Varying a minibinder against a Coxiella Hpt domain protein

Our target was an Hpt domain protein from Coxiella, and the sequence used may be just one domain of it. The site was a mostly helical surface where leucines and aromatic side chains lay among charged and polar ones, with loops also contributing.

The target had this sequence: MTKSIDWQMLLKLTNNKPELAEELLALFASELPALRDGINAAFDKADWKEMKNQVHKLHGSCCYTGTPHLKHLSQELEEALKLRNHGAVPLFLERLNSEIQRVLNAIQQENYAHDSF

The starting minibinder had this one: NEEEIREIFEPIPFEDMEYLVELAAEYARTHPENKEILHRVLKDVIRNALEEFLRRVGDMSPEEVLRRLDLFSQLLEILRELAN

Here is the predicted structure of the unmutated complex.
């Protein structure tokens, strides 16, 4: 089973400070839709340089937000763009978009559970 | 008042996070009567700094990232102490 969010990884990255980990993840969730929209807009315009820049930004954020599957998918898409393998881009983008939604859903579920307690 | 305290902390740029930590700690120690206001202001300032961190983190060295995370941990400890 591939987790969308790895809490133990995020806790380690934030020096075992759960308040910092929660805040980073919440902020990442708030920025993810704009990153997704920017990546997809660049794809729609075939602006491969801008798409690569946005995917690189997403990948960098994933290194420090405990989202290992999204990190992997963003790395794959970034590499395809670097190699100008544009035929592979639609499939990698579809997988990336699906995982972004899975991450957003997982974060919303955890925020709802915290609000309940 | 709260506006005065915001004018002290909100202009401190991301590049000066060590100064932010030092000033927040000093202000908390010297103005305990303002701790509820300082808590509200610092909470907003910390959130804004975390947003900037996320925007820049992909271009930071691992050393810079660890330094920044330590500074955020210090700010959160100050915030926790103010809530007490």
């Amino acid at each position: 089973m591939t987790k969308s969010i790895d809490w133990q990884m995020l806790l380690k990255l934030t020096n075992n400070k759960p308040e910092l980990a929660e805040e980073l993840l919440a902020l990442f969730a708030s920025e993810l839709p704009a990153l997704r929209d920017g990546i997809n807009a660049a794809f729609d315009k075939a602006d491969w340089k801008e798409m690569k820049n946005q995917v690189h930004k997403l990948h960098g954020s994933c290194c420090y937000t405990g989202t290992p599957h999204l990190k992997h998918l963003s790395q794959e898409l970034e590499e395809a763009l670097k190699l100008r393998n544009h035929g592979a881009v639609p499939l990698f983008l579809e997988r990336l978009n699906s995982e972004i939604q899975r991450v957003l859903n997982a974060i919303q579920q955890e925020n709802y559970a915290h609000d309940s307690f | 008042n709260e506006e005065e305290i915001r004018e002290i902390f909100e202009p401190i740029p991301f590049e000066d996070m060590e100064y932010l930590v030092e000033l927040a700690a000093e202000y908390a120690r010297t103005h305990p009567e303002n701790k509820e206001i300082l808590h509200r202001v610092l909470k907003d300032v910390i959130r804004n700094a975390l947003e900037e961190f996320l925007r820049r983190v992909g271009d930071m060295s691992p050393e810079e990232v660890l330094r920044r995370l330590d500074l955020f941990s210090q700010l959160l400890e100050i915030l926790r102490e103010l809530a007490n």

The binder met the target with its third and fourth helices. Helix 3 ran across the target's Leu20, Leu24, Leu27 and Phe28 toward His56, Ser61 and Tyr64, while helix 4 touched the target's Lys17, Leu20 and Tyr64. Each candidate was made from the working design, meaning the best so far, and compared with it. All structures and binding outcomes here were computed, and none was checked by experiment.

The first candidate combined L50I and L76P. The binder's Leu50, in helix 3, had rested against the target's Leu20, Glu23, Leu24 and Leu27, and its Leu76, in helix 4, against Leu20. The pair ranked far worse. No reliable binding arrangement emerged. Proline, which lacks the backbone hydrogen a helix needs, was the likelier culprit, though the mutations were not separated.

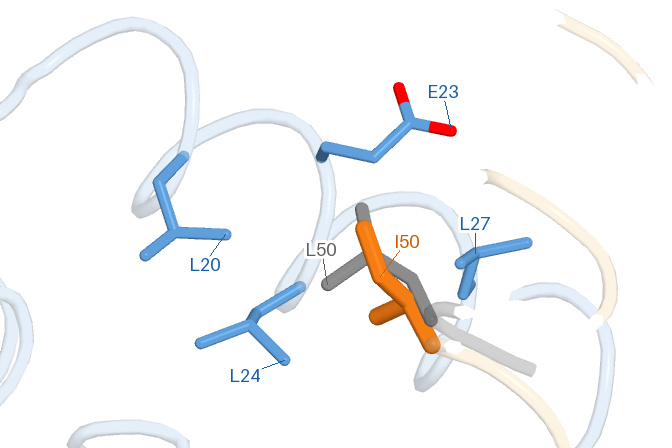
L50I is shown with the old side chain in gray, the new one in orange, and the target's Leu20, Glu23, Leu24 and Leu27 in blue. These views use one predicted model apiece and draw its polar contacts as dashes; the text follows the consensus of the predictions, so the two can differ.

Next came E51N and L54H in helix 3. Both original residues had touched the target's Leu27, and Leu54 also reached Leu24 and Phe28, with a backbone hydrogen bond to Ser61. This candidate ranked far worse and could not be placed with confidence. A polar histidine ring may have suited that oily patch poorly.

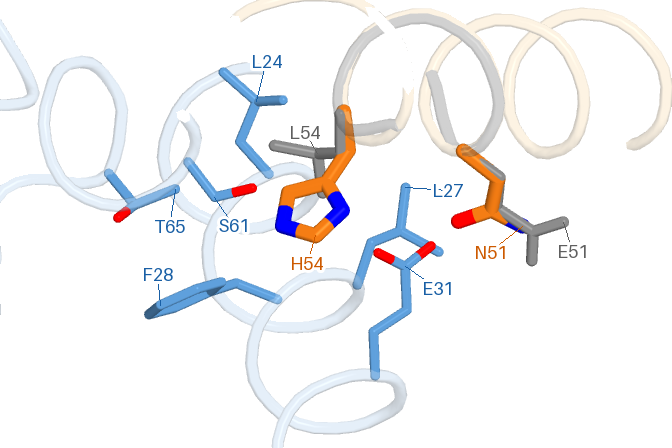
L54H and E51N are overlaid on the earlier design's pose, near the target's Leu24, Leu27, Phe28 and Ser61.

L50R and F72Y changed the binder's Leu50, on the target's leucine patch, and Phe72 in helix 4, which had leaned on the target's Leu20. The result was a far worse ranking, with the binder's position left uncertain. Burying a charge among leucines was probably costly, and the added hydroxyl may have contributed.

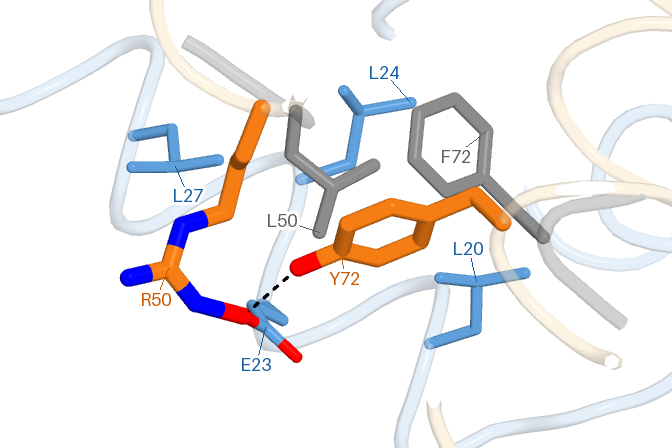
L50R and F72Y appear with the target's Leu20, Glu23, Leu24 and Leu27.

Another candidate paired I46L in helix 3 with L76A. The binder's Ile46 had made no steady contact, while its Leu76 had touched the target's Leu20. This ranked far better and became the working design. The new Leu46 met the target's Leu20 and Phe117, Ala76 only grazed the surface, and the binder's Glu77 gained a salt bridge to the target's Lys17, although binder residues 50 and 53 lost touch with Leu24. Together, the mutations may have let helix 3 take over the covering of Leu20 while helix 4 settled differently.

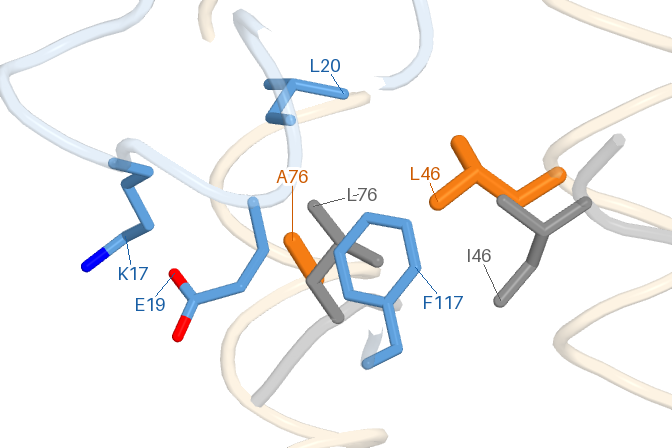
L76A and I46L are shown near the target's Lys17, Glu19, Leu20 and Phe117.

On that background came R47L and S73Q. Arg47 in helix 3 had formed a salt bridge with the target's Glu23 and touched Leu27, while Ser73 in helix 4 lay against the target's Lys17. The candidate ranked far worse, and its docking was uncertain. Either the lost charge pair or the longer side chain at 73 could have been responsible.

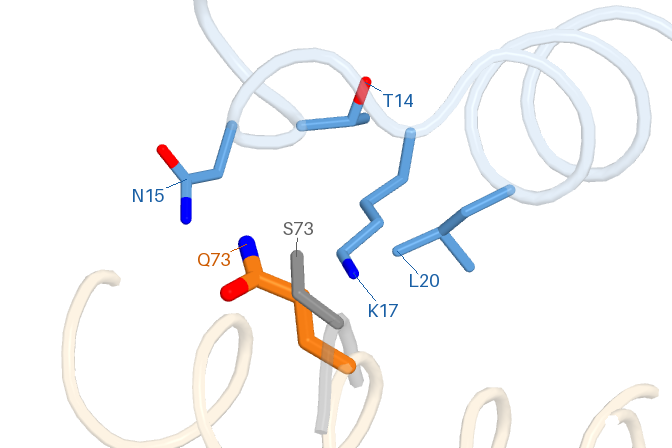
S73Q is drawn with the target's Thr14, Asn15, Lys17 and Leu20.

L50V alone shortened a side chain that by then touched the target's Leu20, Glu23 and Leu27. It ranked far worse, leaving no dependable complex to inspect. Valine is still hydrophobic, but its shorter reach and weaker preference for helices may have mattered.

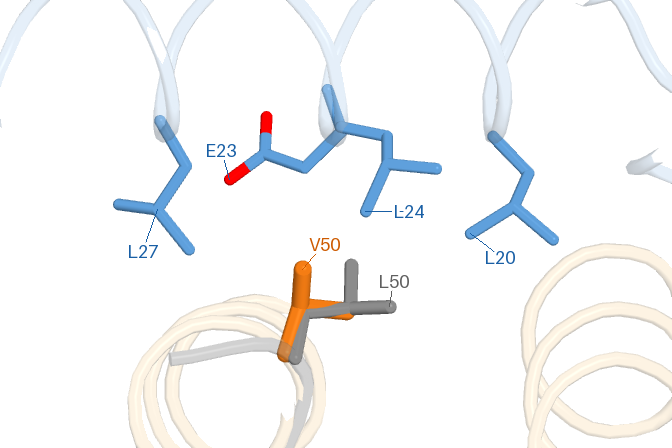
L50V appears beside the target's Leu20, Glu23, Leu24 and Leu27.

L50I then changed that same leucine, accompanied by R80I in helix 4, where the arginine had no steady partner on the target. The ranking was far better, and both mutations were carried forward. Ile50 sat against the target's Leu24 and Leu27, and Ile80 reached its Glu19 and Phe117. The binder's Arg47 and Glu77 also gained close contact with the target's Glu23 and Lys17, respectively. Extra nonpolar cover for Phe117 plausibly helped, though neither mutation could claim the credit alone. Since isoleucine was acceptable at 50 here, suspicion in the first candidate fell more heavily on the proline.

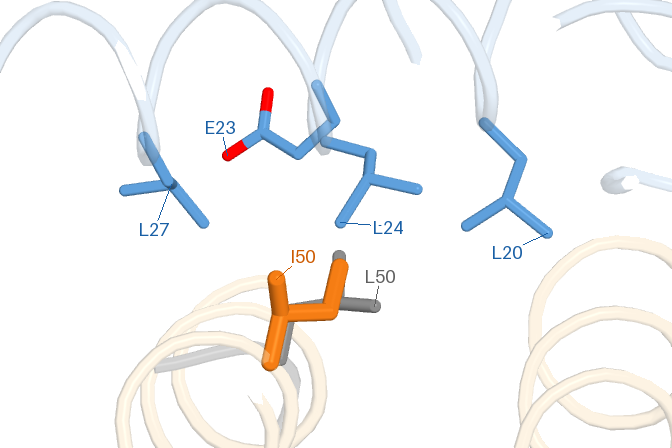
L50I is shown among the target's Leu20, Glu23, Leu24 and Leu27.

L54S replaced the binder leucine lying against the target's Leu24, Leu27, Phe28 and Glu31. This candidate ranked far worse. The modelling gave no trustworthy placement, presumably because a small, polar serine could not cover the hydrophobic patch.

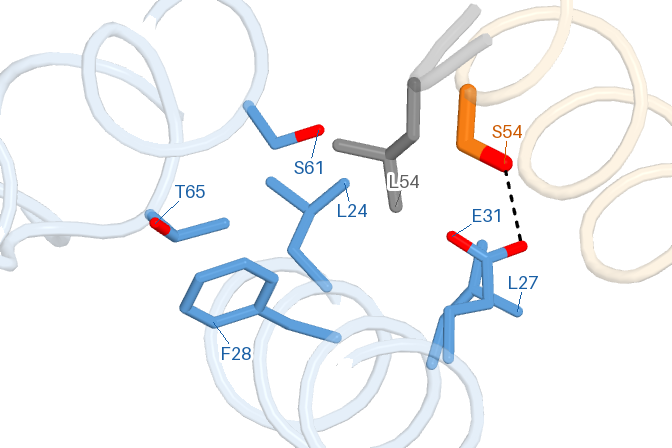
L54S is drawn with the target's Leu24, Leu27, Phe28 and Glu31.

S73D put a negative charge where the binder's serine had touched the target's Lys17. It ranked far worse. Yet the aspartate made a salt bridge to that lysine and a hydrogen bond to the target's Asn15. Elsewhere, the binder's Lys43 lost its hold on the target's Phe117, and its Leu69 came away from the target's Leu13. An attractive local pairing had apparently come at the expense of the wider fit.

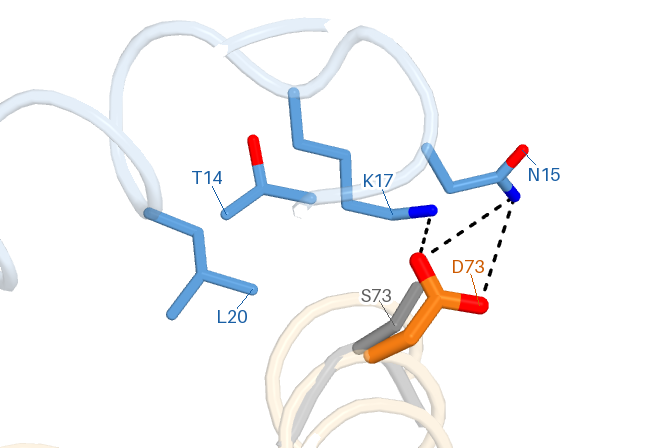
S73D appears near the target's Thr14, Asn15, Lys17 and Leu20.

V57D and E77Y came together. Val57 in helix 3 had nestled against the target's Gly60, Ser61 and Tyr64, and Glu77 in helix 4 against its Lys17. The pair ranked far worse, with no clear binding mode. Aspartate may have buried a charge in a snug spot, while tyrosine removed one that complemented the lysine.

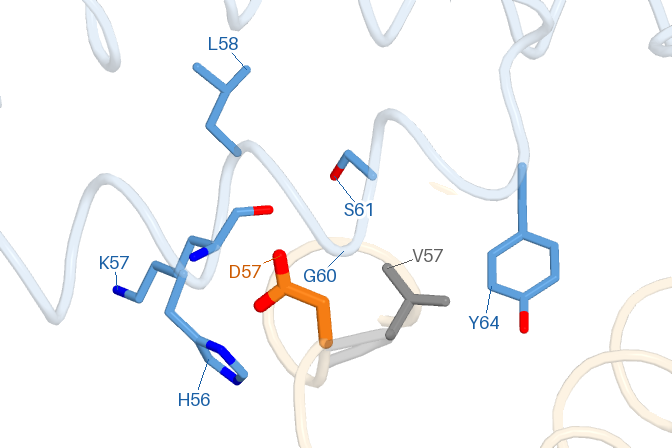
V57D is overlaid on the earlier design's pose, near the target's Gly60, Ser61 and Tyr64.

S73W exchanged the serine beside the target's Lys17 for tryptophan. Again the ranking was far worse. The ring reached the target's Lys17, Glu19 and Leu20, and the binder's Lys43 traded the target's Phe117 for a salt bridge to Asp115. The binder's Leu69 also left Leu13. These losses matched those seen with aspartate, suggesting that larger residues at 73 shifted the binder.

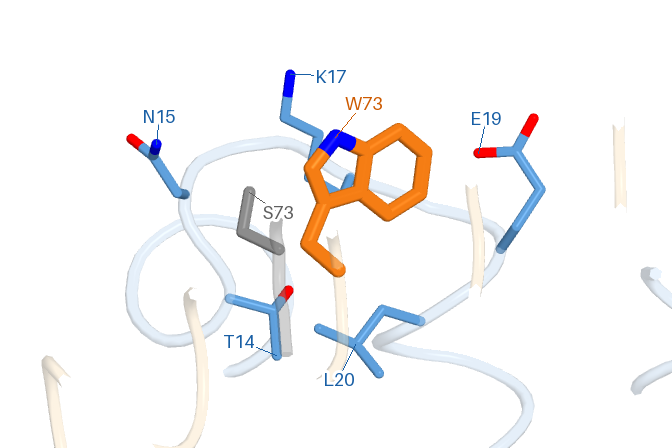
S73W is shown with the target's Asn15, Lys17, Glu19 and Leu20.

L54H was next combined with G58T in helix 3. The leucine had covered the patch around the target's Phe28, and the glycine had made a backbone hydrogen bond to its His56. This candidate ranked far worse and yielded no convincing complex. Histidine was again a suspect, although threonine might also have crowded a close approach.

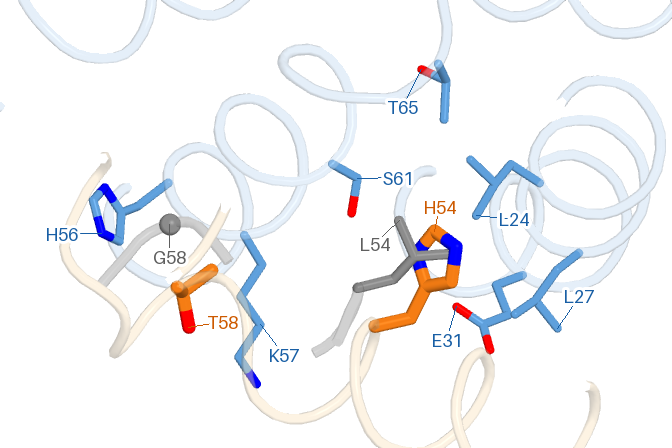
L54H and G58T appear with the target's Leu24, Leu27, His56 and Ser61.

L46R and L54F altered the binder's Leu46, then touching the target's Phe117, and Leu54 on the hydrophobic patch. They ranked far worse. Arg46 formed salt bridges with the target's Glu19 and Glu23, and Phe54 kept the leucine's neighbours while extending to Thr65. However, the backbone hydrogen bond to Ser61 was gone, and binder residues 43 and 46 both left Phe117. The new contacts seemingly did not repay those losses.

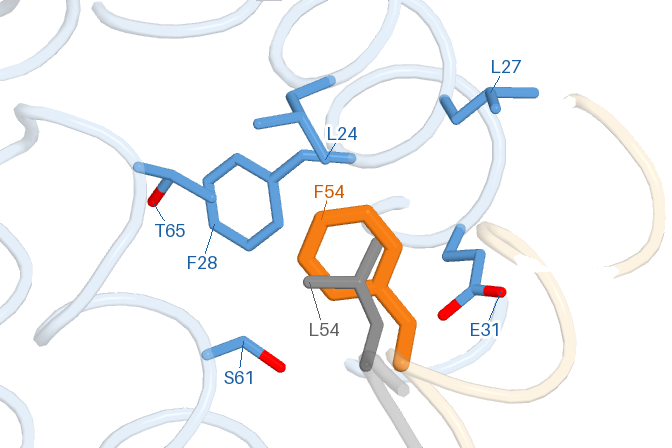
L54F is drawn among the target's Leu24, Leu27, Phe28, Glu31, Ser61 and Thr65.

In helix 4, S73A and I80Q changed the serine by the target's Lys17 and the isoleucine against its Glu19 and Phe117. The candidate ranked worse. Ala73 still touched Lys17, but Gln80 found no lasting partner, and the binder's Ala76 lost Phe117, among other losses. That pointed toward the missing isoleucine, without isolating it.

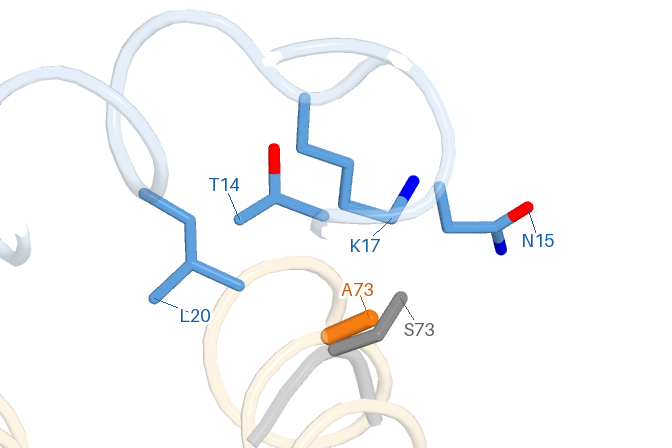
S73A appears beside the target's Thr14, Asn15, Lys17 and Leu20.

V65A trimmed a helix 4 valine that had rested on the target's Tyr64. It ranked better and joined the working design. Alanine kept that contact, and the binder's Phe53 and Leu69 now reached the tyrosine too, while its Ser73 left the target's Lys17. The smaller, helix-friendly residue probably let its neighbours close around the ring.

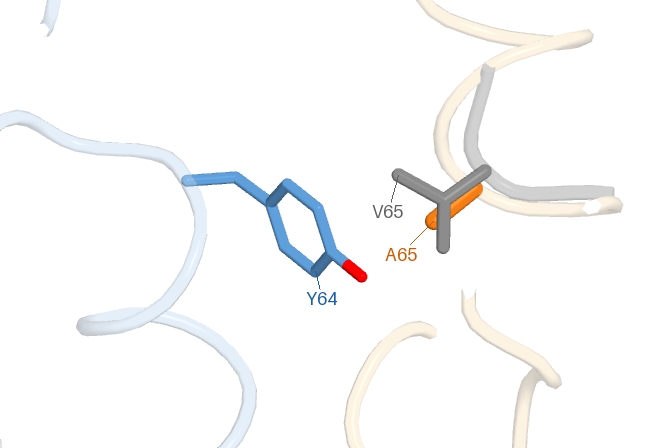
V65A is shown with the target's Tyr64.

Then came L54H with S73H. The binder's Leu54 still lay on the hydrophobic patch, and its Ser73 now touched the target's Asn15. The combination ranked far worse, and its placement was unresolved. Polarity at 54 and bulk at 73 were both plausible causes, given the earlier candidates.

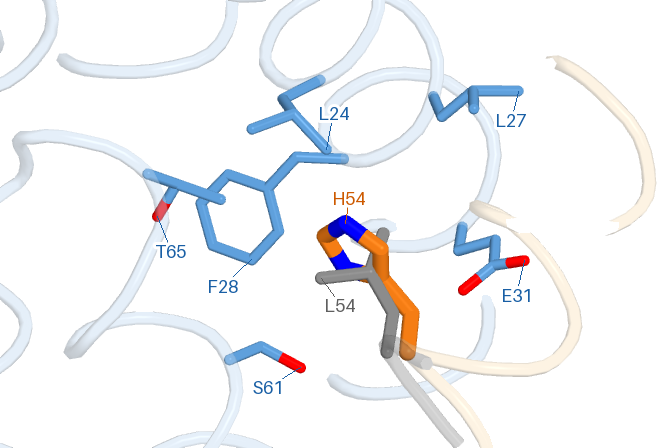
L54H is drawn near the target's Leu24, Leu27, Phe28 and Glu31.

D59Q replaced a helix 3 aspartate that had hydrogen bonded to the target's His56. It ranked about the same and was not kept. Glutamine made no steady contact, so that bond probably contributed little, as often happens where water can compete.

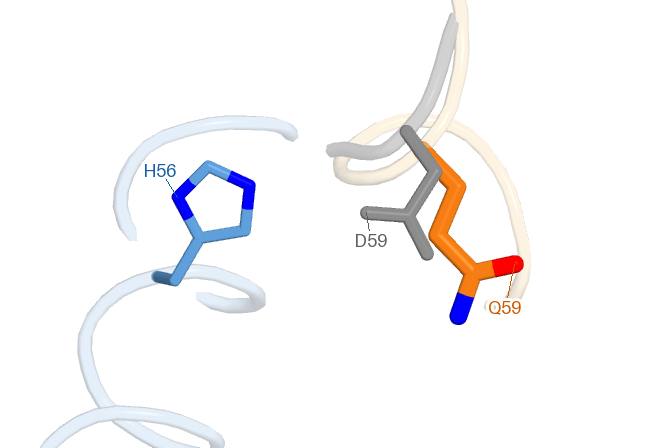
D59Q appears with the target's His56.

R55D reversed the charge of a helix 3 residue lying against the target's Lys57. The ranking was essentially unchanged, and arginine stayed. Aspartate kept the contact and added a salt bridge, whose benefit may have been offset by the cost of shedding water or by aspartate's poorer fit to a helix.

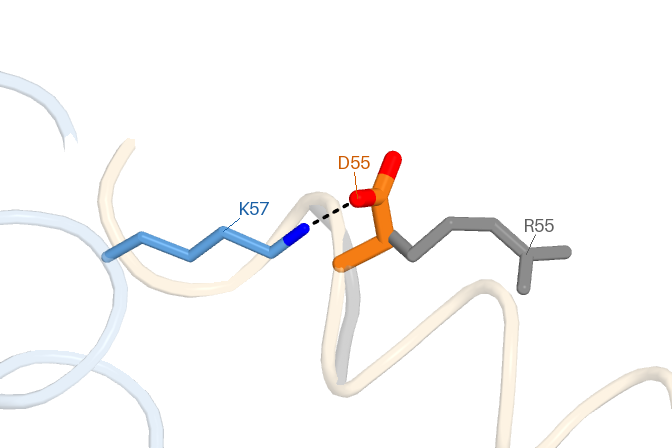
R55D is shown beside the target's Lys57.

L54V and E77Y changed the leucine on the hydrophobic patch and the glutamate against the target's Lys17. This candidate ranked far worse. Val54 retained the target's Leu27, Phe28 and Glu31 but lost Leu24 and the bond to Ser61, while Tyr77 only brushed Lys17. Despite some gains elsewhere, the binder's His39 and Lys43 left the target's Phe117. Shorter reach at 54 and the lost charge at 77 could both have contributed.

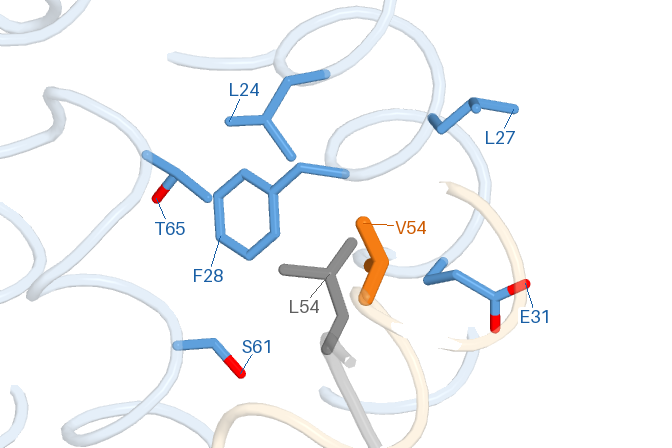
L54V is drawn with the target's Leu24, Leu27, Phe28, Glu31 and Ser61.

The best design overall carried I46L, L50I, V65A, L76A and R80I. It ranked far better than the start, and its interface was predicted with confidence.

This was its sequence: NEEEIREIFEPIPFEDMEYLVELAAEYARTHPENKEILHRVLKDVLRNAIEEFLRRVGDMSPEEALRRLDLFSQLAEILIELAN

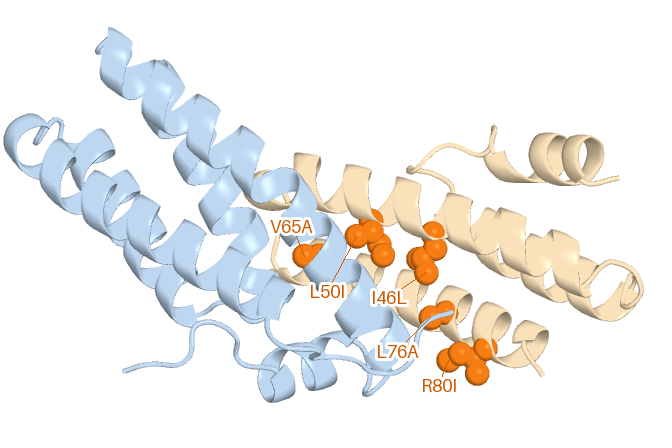
The whole final complex is shown with the target in pale blue, the binder in pale orange, and side chains that differ from the start as orange spheres.

So what did this target want from a binder? The predictions favored a hydrophobic centre on helix 3, with Leu54 and Ile50 over the target's Leu24 and Leu27, and Val57 against its Gly60, Ser61 and Tyr64. They favored nonpolar cover for the target's Leu20 and Phe117, supplied by the binder's Leu46, Phe72 and Ile80 around a small Ala76, and an alanine at binder position 65 beside the target's Tyr64. At the edges, the best design kept Arg47 facing the target's Glu23, Glu77 facing its Lys17, and a small serine at 73.

The predictions disfavored every candidate that replaced the binder's Leu54, as well as valine at 50 and aspartate or tryptophan at 73. Proline in helix 4, glutamine at 80 and charges at 46, 50 or 57 also looked worth avoiding, though each was seen only alongside another mutation. Binder positions 55 and 59 tolerated the changes tried. Overall, predicted binding seemed to depend more on well-fitted nonpolar side chains across the site than on an added salt bridge.